# Mutating a nanobody against a carrier domain-containing protein

The target is a carrier domain-containing protein from Stappiaceae: MNIELQERAVELSWLINWFREQNPTLASLADDDMESADFFAAEYIDSFGVIMLIEAAEQEFGIKFDEDDFQNRTFSKVSGLADIIRDKRTP

The starting nanobody, numbered sequentially along its chain: DVQLQASGGGSVQAGGSLRLSCVASQNIRRFIILGWYRQVPGSQRERVALIFGWNTIYAGSVEGRFTISRDNAKNSIYLQMNNLKPEDSAVYYCRAVSRSSYWGQGTQVTVSS

Computed backbone of the complex, before any changes:
Amino acid sequence: MNIELQERAVELSWLINWFREQNPTLASLADDDMESADFFAAEYIDSFGVIMLIEAAEQEFGIKFDEDDFQNRTFSKVSGLADIIRDKRTP
Amino acid sequence: DVQLQASGGGSVQAGGSLRLSCVASQNIRRFIILGWYRQVPGSQRERVALIFGWNTIYAGSVEGRFTISRDNAKNSIYLQMNNLKPEDSAVYYCRAVSRSSYWGQGTQVTVSS
């Protein structure tokens, strides 16, 4: 139906669940708080977790991040990363 | 392949300053994480300072004394180390991360009291 009204819902939900699987202390955090967070500054994951995140997202969504994605100011925000993933799925 | 060449280490008295440099063989825009780690013999490498996207993160023990920076035009990462203490003595390694982790060979910092 209206996929544009939910254009990143799949990506966002997947990310939130993935972060909770990596860091159980996030279980009590509201989805809205998670999606607005900078996931590295908020310590949802460490540097090894970032490598795992890139691999997991690329495998899950059939995408490949490039240097422009890594240099995007919003890459470190859960909502921004969801937008980047969605954009790479729908060139 | 990615090569990282760290330099700028040396001996300094406590309270002194050093500036470490790390030159990459590739465009450093390709990496999501750039950083410095340090290691004393018998211990694991510990994180000192990282750049992740537009964020910088410091170990608590160096916050306010060390500054990480980058110069994309020179494919270089820097660590300005001020007010050095004997406990800062270590081999310092630069690191670049994307889908894999790449390490420099390290540069020795020795701080004497």

All structures and changes in binding described here are computed predictions, not measurements.

1. Q: Is F52→L harmful or helpful? A: Helpful, the prediction says. In the binder's CDR2 loop, F52 lies against target F39, F40, V50 and S76, while leucine keeps only F40. Elsewhere, binder I32 reaches target I54, and binder R29 and R47 form salt bridges with target E67 and E43, respectively. Removing the rigid ring may let the rest of the interface settle. This design becomes the running best.

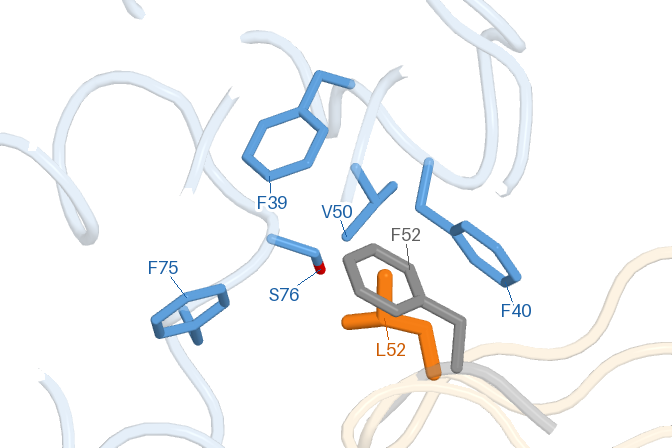
F52→L near target F39, F40, V50, F75 and S76, with the old side chain in gray, the new one in orange and target residues in blue. Throughout, dashed lines are the polar contacts of just the one model drawn; the discussion ignores those that don't recur across predictions.

2. Q: Is L50→V an upgrade? A: No, a predicted downgrade. Either side chain at this CDR2 position touches target F40. Binder I57 picks up target A41, but binder N55 loses touch with F40. Valine is shorter and branches closer to the backbone, so it may cover the aromatic ring less well. L50 stays.

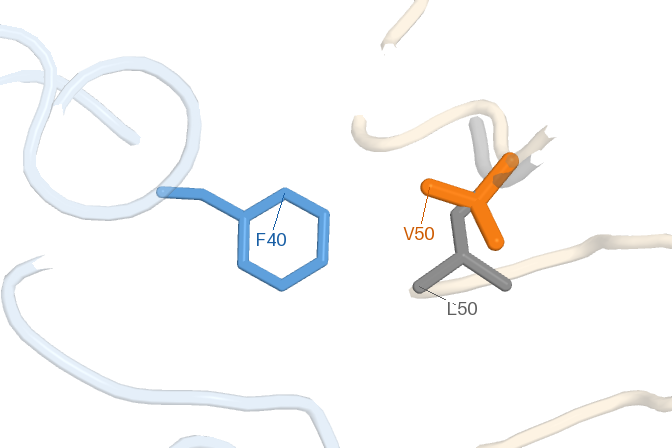
L50→V beside target F40.

3. Q: What does I32→A/L50→I/N55→D/S98→A do to the binder's affinity for the target? A: Lowers it, as modelled. In CDR1, I32 touches target V50, I54, F70 and F75, whereas alanine reaches only F70. N55 in CDR2 gives up hydrogen bonds to target D38 and S76, and its replacement puts a negative charge near D38. Binder I50 still meets target F40, and A98 in CDR3 gains target F70. Lost hydrophobic contact and charge repulsion are both plausible costs, but they cannot be separated here. None of these mutations is kept.

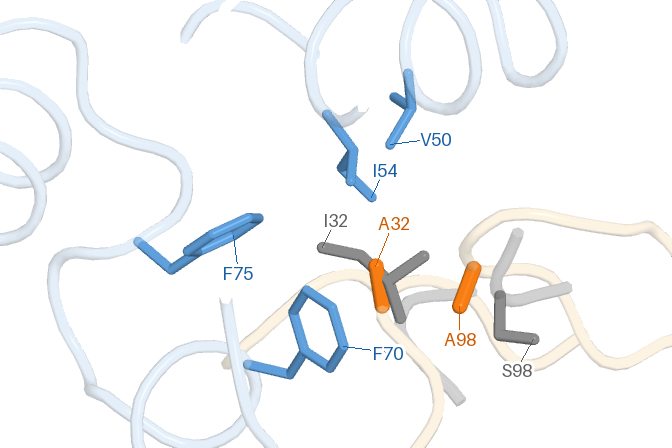
I32→A and S98→A with target V50, I54, F70 and F75.

4. Q: Does N55→S hurt or help? A: It helps a great deal, by prediction. Serine keeps the hydrogen bond to target D38 and the contact with target F40, dropping the bond to S76. Binder I32 trades target V50 and F75 for I51, binder L52 gains F75, and binder I57 gains A41, though binder R29 loses its backbone hydrogen bond to target Q71. A small hydroxyl side chain may satisfy the aspartate while leaving its neighbors more room. This is the new running best.

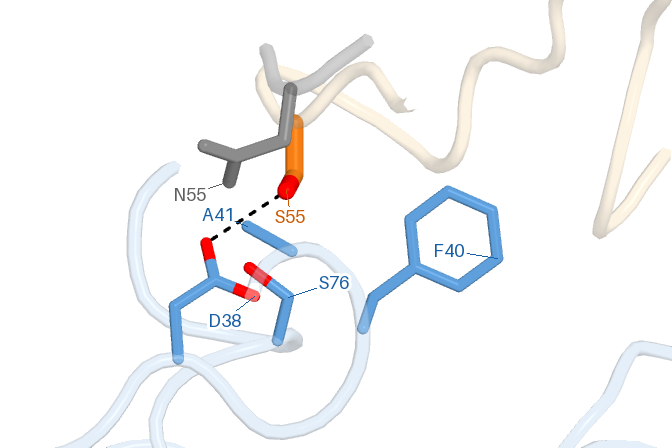
N55→S among target D38, F40, A41 and S76.

5. Q: Is S98→G an upgrade? A: No, more of a predicted sidegrade. This CDR3 serine only grazes target I51, and glycine does the same. The side chain seems to contribute little, so removing it costs little. The running best keeps S98.

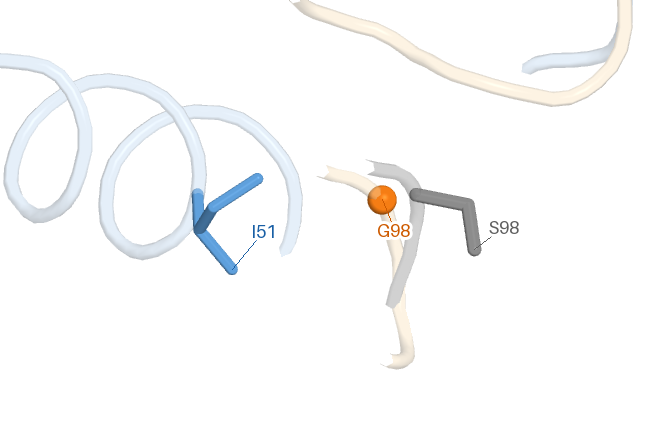
S98→G near target I51.

6. Q: What does W54→E do to affinity? A: Nothing meaningful; predicted affinity holds steady. The CDR2 tryptophan hydrogen-bonds to the backbone of target Q71 and rests against target R73. Glutamate keeps only the R73 contact. Binder R29 regains its backbone bond to Q71 and binder I57 reaches target E43, while binder N27 loses a hydrogen bond to target E67 and binder L52 loses target F75. These changes may roughly cancel, and W54 stays in the running best.

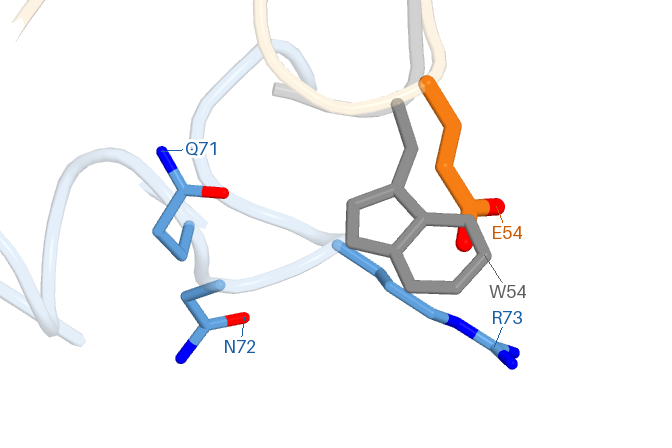
W54→E beside target Q71, N72 and R73.

7. Q: Is L52→M/G53→A/W54→E/V97→E harmful or helpful? A: Helpful, according to the model. Methionine keeps leucine's contacts with target F40, V50 and F75 and adds F39 and S76. Binder A53 skims target F70, N72, R73 and F75, where glycine skims only F70. Binder E54 again holds R73 without the bond to Q71, but binder R29 and framework R70 now hydrogen-bond to that glutamine. In CDR3, V97→E gives up target I51 for a slight touch on S47. A flexible methionine could suit this hydrophobic patch, though the gain cannot be assigned to any one mutation. All four enter the running best.

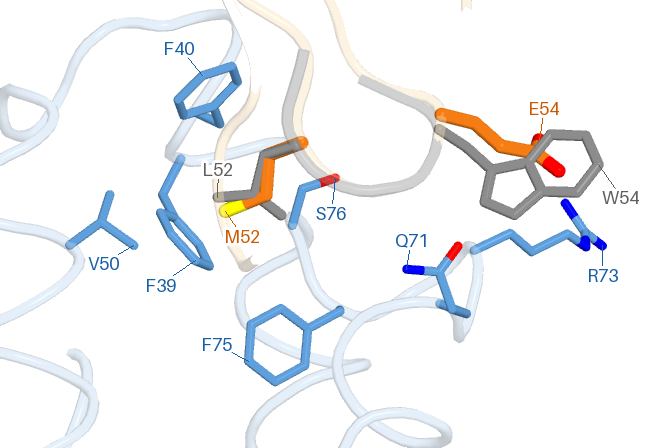
L52→M and W54→E with target F39, F40, V50, Q71, R73, F75 and S76.

8. Q: Is I28→N an upgrade? A: No, it is computed to be a sidegrade. Both residues at this CDR1 position make only glancing contact with target Q71, which may be why a swap from hydrophobic to polar matters so little. Neighboring binder N27 loses its hydrogen bond to target E67 at no evident cost. I28 stays.

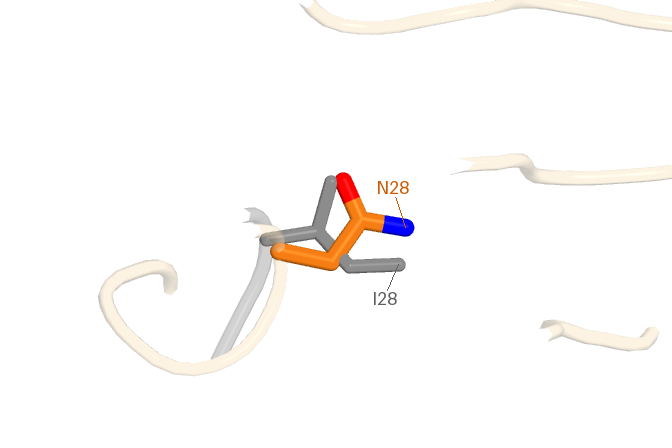
I28→N, with no target residue close enough to be drawn.

9. Q: How does F31→W affect affinity? A: Predicted affinity stays about level. Like phenylalanine, the larger ring in CDR1 only brushes target F70 and Q71, so its extra surface apparently goes unused. Binder E97 gains a hydrogen bond to target S47 without shifting the outcome. The running best is unchanged.

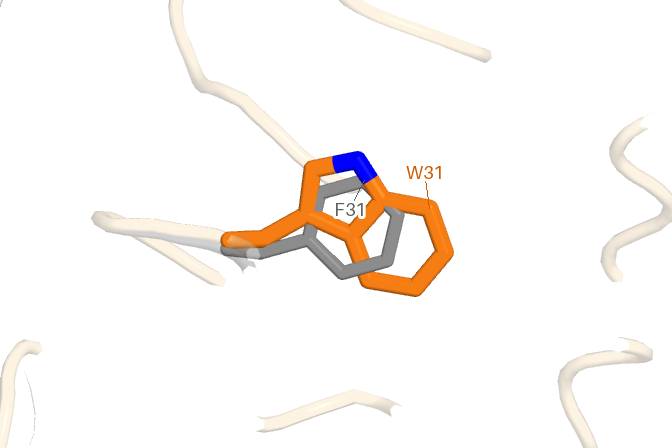
F31→W, with no target residue within drawing range.

10. Q: Is S55→Y harmful or helpful? A: Very harmful, as predicted. Tyrosine leans against target D38 but loses serine's hydrogen bond to it and the contact with target F40. Binder I57 also lets go of target A41. Tyrosine has a hydroxyl too, but at the end of a bulky ring it is probably too far out to do the same job. S55 stays.

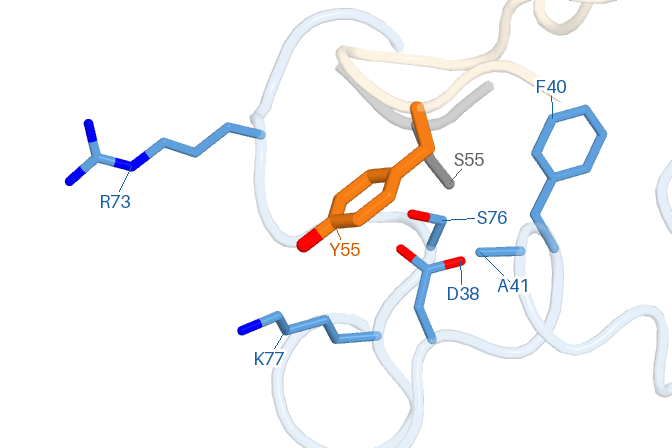
S55→Y among target D38, F40, A41, R73, S76 and K77.

11. Q: Is I33→N/I51→F/M52→W/A53→W an upgrade? A: No, a steep predicted downgrade. The binder can no longer be placed reliably on the target, so its new contacts are unknown. In the running best, CDR1's I33 lies against target F40, S47 and V50, and M52 fills the adjoining patch, while binder I51 and A53 touch the target only lightly. Making position 33 polar while crowding three large aromatics into CDR2 may disrupt this hydrophobic center. The set is dropped.

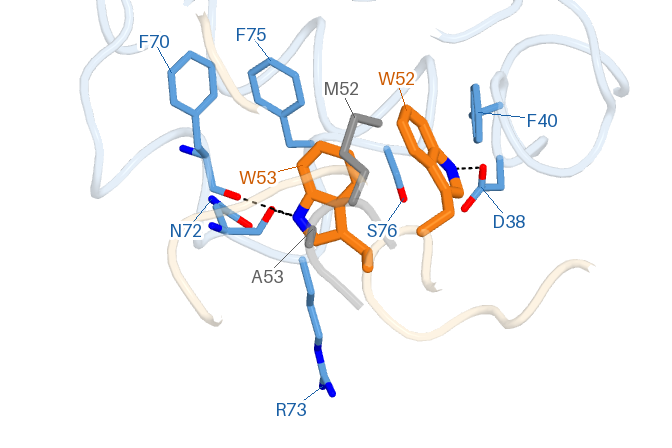
M52→W and A53→W with target D38, F40, F70, N72, R73, F75 and S76.

12. Q: What does S55→L do to affinity? A: Lowers it sharply, in the model. Leucine touches target F40 and A41 but has no way to hydrogen-bond to target D38. Although binder A53 gains target Q71, binder I32 loses target I51, and binder R47 and I57 both lose target E43. As with tyrosine, a larger side chain seems to cost the D38 bond and unsettle other contacts. The running best keeps its serine.

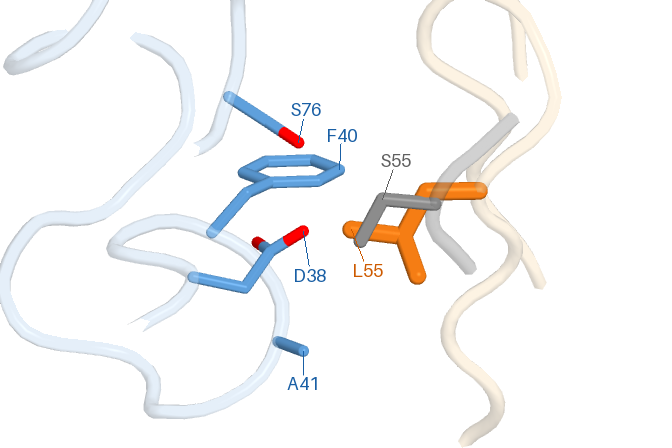
S55→L near target D38, F40, A41 and S76.

13. Q: Does I51→Y/M52→A/A53→V/R99→L hurt or help? A: It is predicted to hurt badly. No trustworthy arrangement of the complex emerges. Alanine is too short to replace methionine's reach across target F39, F40, V50 and F75. Leucine cannot make the salt bridge from CDR3's R99 to target E58, although it also removes a positive charge near target K64. Binder positions 51 and 53, which have only slight contacts, both grow bulkier. Any of these could contribute, and none is kept.

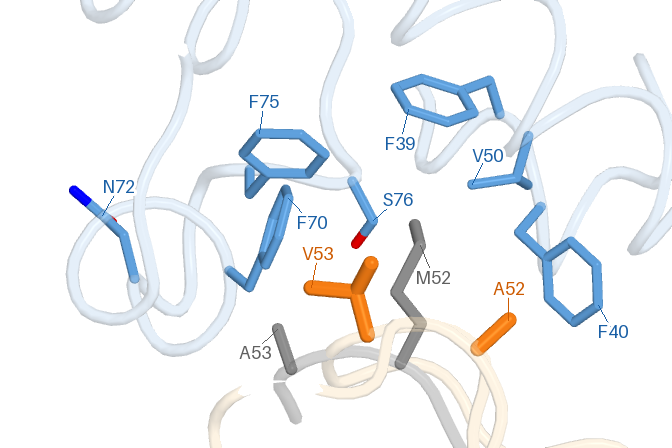
M52→A and A53→V with target F39, F40, V50, F70, N72, F75 and S76.

14. Q: Is I32→Y an upgrade? A: No, the prediction is a downgrade. Tyrosine keeps isoleucine's contacts with target I51 and F70 and adds V50 and I54, so contacts alone do not explain the result. Its rigid ring or polar hydroxyl may sit awkwardly among these hydrophobic residues. I32 stays.

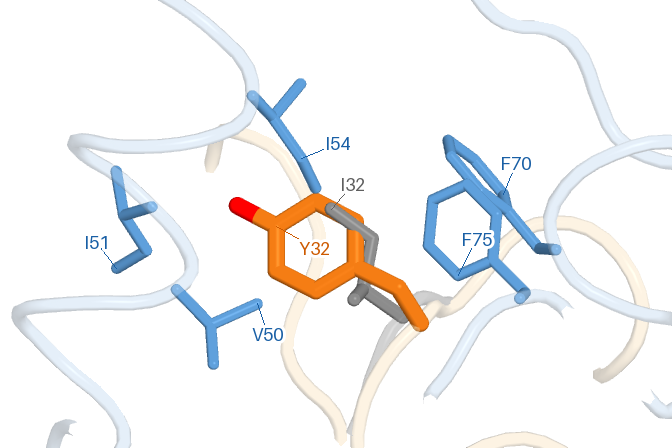
I32→Y among target V50, I51, I54, F70 and F75.

15. Q: What does M52→Y do to affinity? A: Predicted affinity falls a long way. Tyrosine touches the same target residues as methionine (F39, F40, V50, F75 and S76) and even hydrogen-bonds to the backbone of F75. However, binder I33 loses target F40, and binder I57 loses target E43. Together with the earlier gain from replacing phenylalanine, this suggests that a ring here fits at its neighbors' expense. M52 stays.

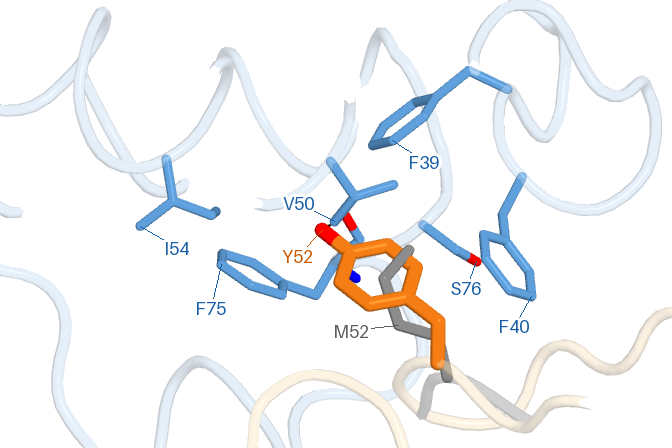
M52→Y among target F39, F40, V50, I54, F75 and S76.

16. Q: Is F31→Y/E54→W/S55→I/E97→H harmful or helpful? A: Strongly harmful, as computed. Binder Y31 makes no lasting contact, and H97 reaches target I51. Binder W54 restores its bond to the backbone of target Q71, while binder R29 and R70 lose their bonds to that residue. Binder I55 touches target D38, F40 and A41 but cannot hydrogen-bond to D38. The single mutations at position 55 make it a likely suspect, though it is not isolated here. The running best stands.

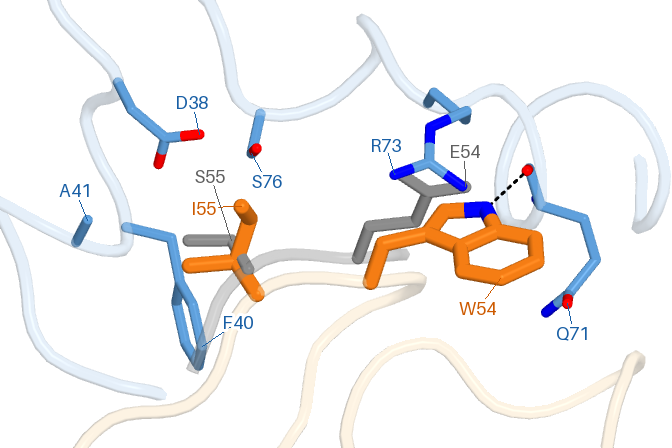
S55→I and E54→W with target D38, F40, A41, Q71, R73 and S76.

17. Q: Is R29→P/I51→E/S55→P/S98→I an upgrade? A: No, a large modelled downgrade. Proline at CDR1 position 29 keeps the backbone bond to target Q71 but forfeits arginine's salt bridges with target E67 and D68. Binder P55 touches target D38, F40, A41 and S76 without serine's hydrogen bond. Binder positions 51 and 98 stay marginal, and binder E54 gains a salt bridge with target R73. The lost polar contacts, or stiffer loops from the prolines, may outweigh that gain. Nothing is carried forward.

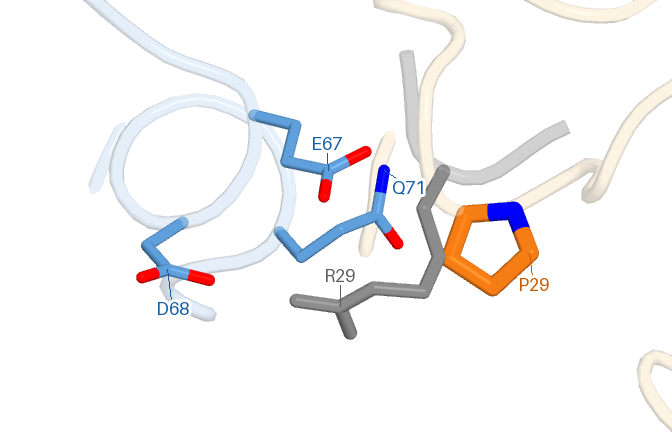
R29→P beside target E67, D68 and Q71.

18. Q: What does I33→R/L50→T/T56→S/I57→Y do to affinity? A: Lowers it greatly, by prediction. The model finds no dependable way to seat the binder. In the running best, binder I33, L50 and I57 all lie against target F40, while T56 only grazes target A41. Surrounding that phenylalanine with a charged arginine, a small polar threonine and a bulky tyrosine may break up its hydrophobic cover, though the individual effects are unknown. These mutations are dropped.

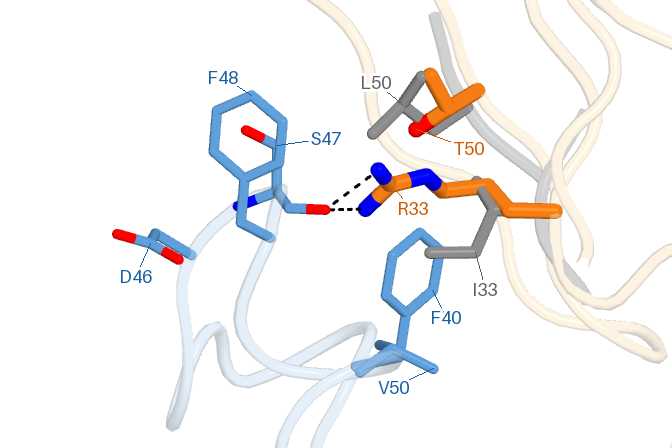
I33→R and L50→T with target F40, D46, S47, F48 and V50.

The best design overall is design 7, which carries F52→M/G53→A/W54→E/N55→S/V97→E relative to the start. It is predicted to bind far better than the starting nanobody, and its interface is modelled with confidence.

Its sequence is: DVQLQASGGGSVQAGGSLRLSCVASQNIRRFIILGWYRQVPGSQRERVALIMAESTIYAGSVEGRFTISRDNAKNSIYLQMNNLKPEDSAVYYCRAESRSSYWGQGTQVTVSS

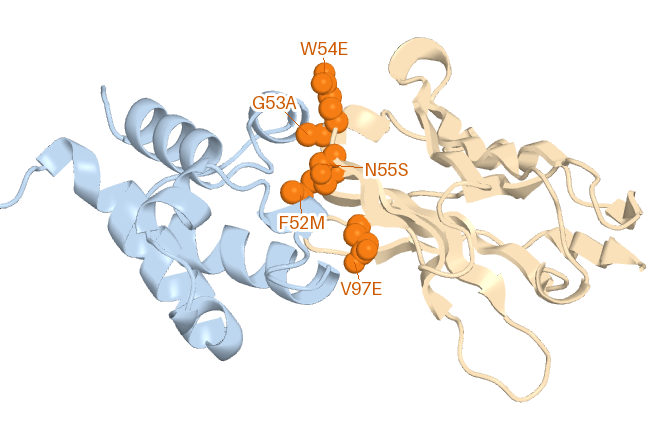
The whole final complex, with the target in pale blue, the binder in pale orange and side chains that differ from the start as orange spheres.

So what does this target want from a binder? The predictions favor non-aromatic hydrophobic side chains over its central patch. Binder I33, L50, M52 and I57 gather around target F40, with M52 extending to F39, V50 and F75, while binder I32 covers target I51 and F70. Methionine or leucine suits position 52. Aromatic rings at 32 or 52 fare worse even when they touch more of the target, and so does shortening L50 to valine.

Beside that patch, the predictions favor a small hydrogen-bond donor at binder position 55, facing target D38. Serine does best, and bulky or hydrophobic replacements are the ones to avoid. Around the rim, the best design pairs binder R29 with target E67 and D68, R47 with E43, and R99 with E58, though none of these arginines is mutated on its own. Binder positions 28, 31, 54 and 98 tolerate the single swaps tried, with little predicted gain or loss.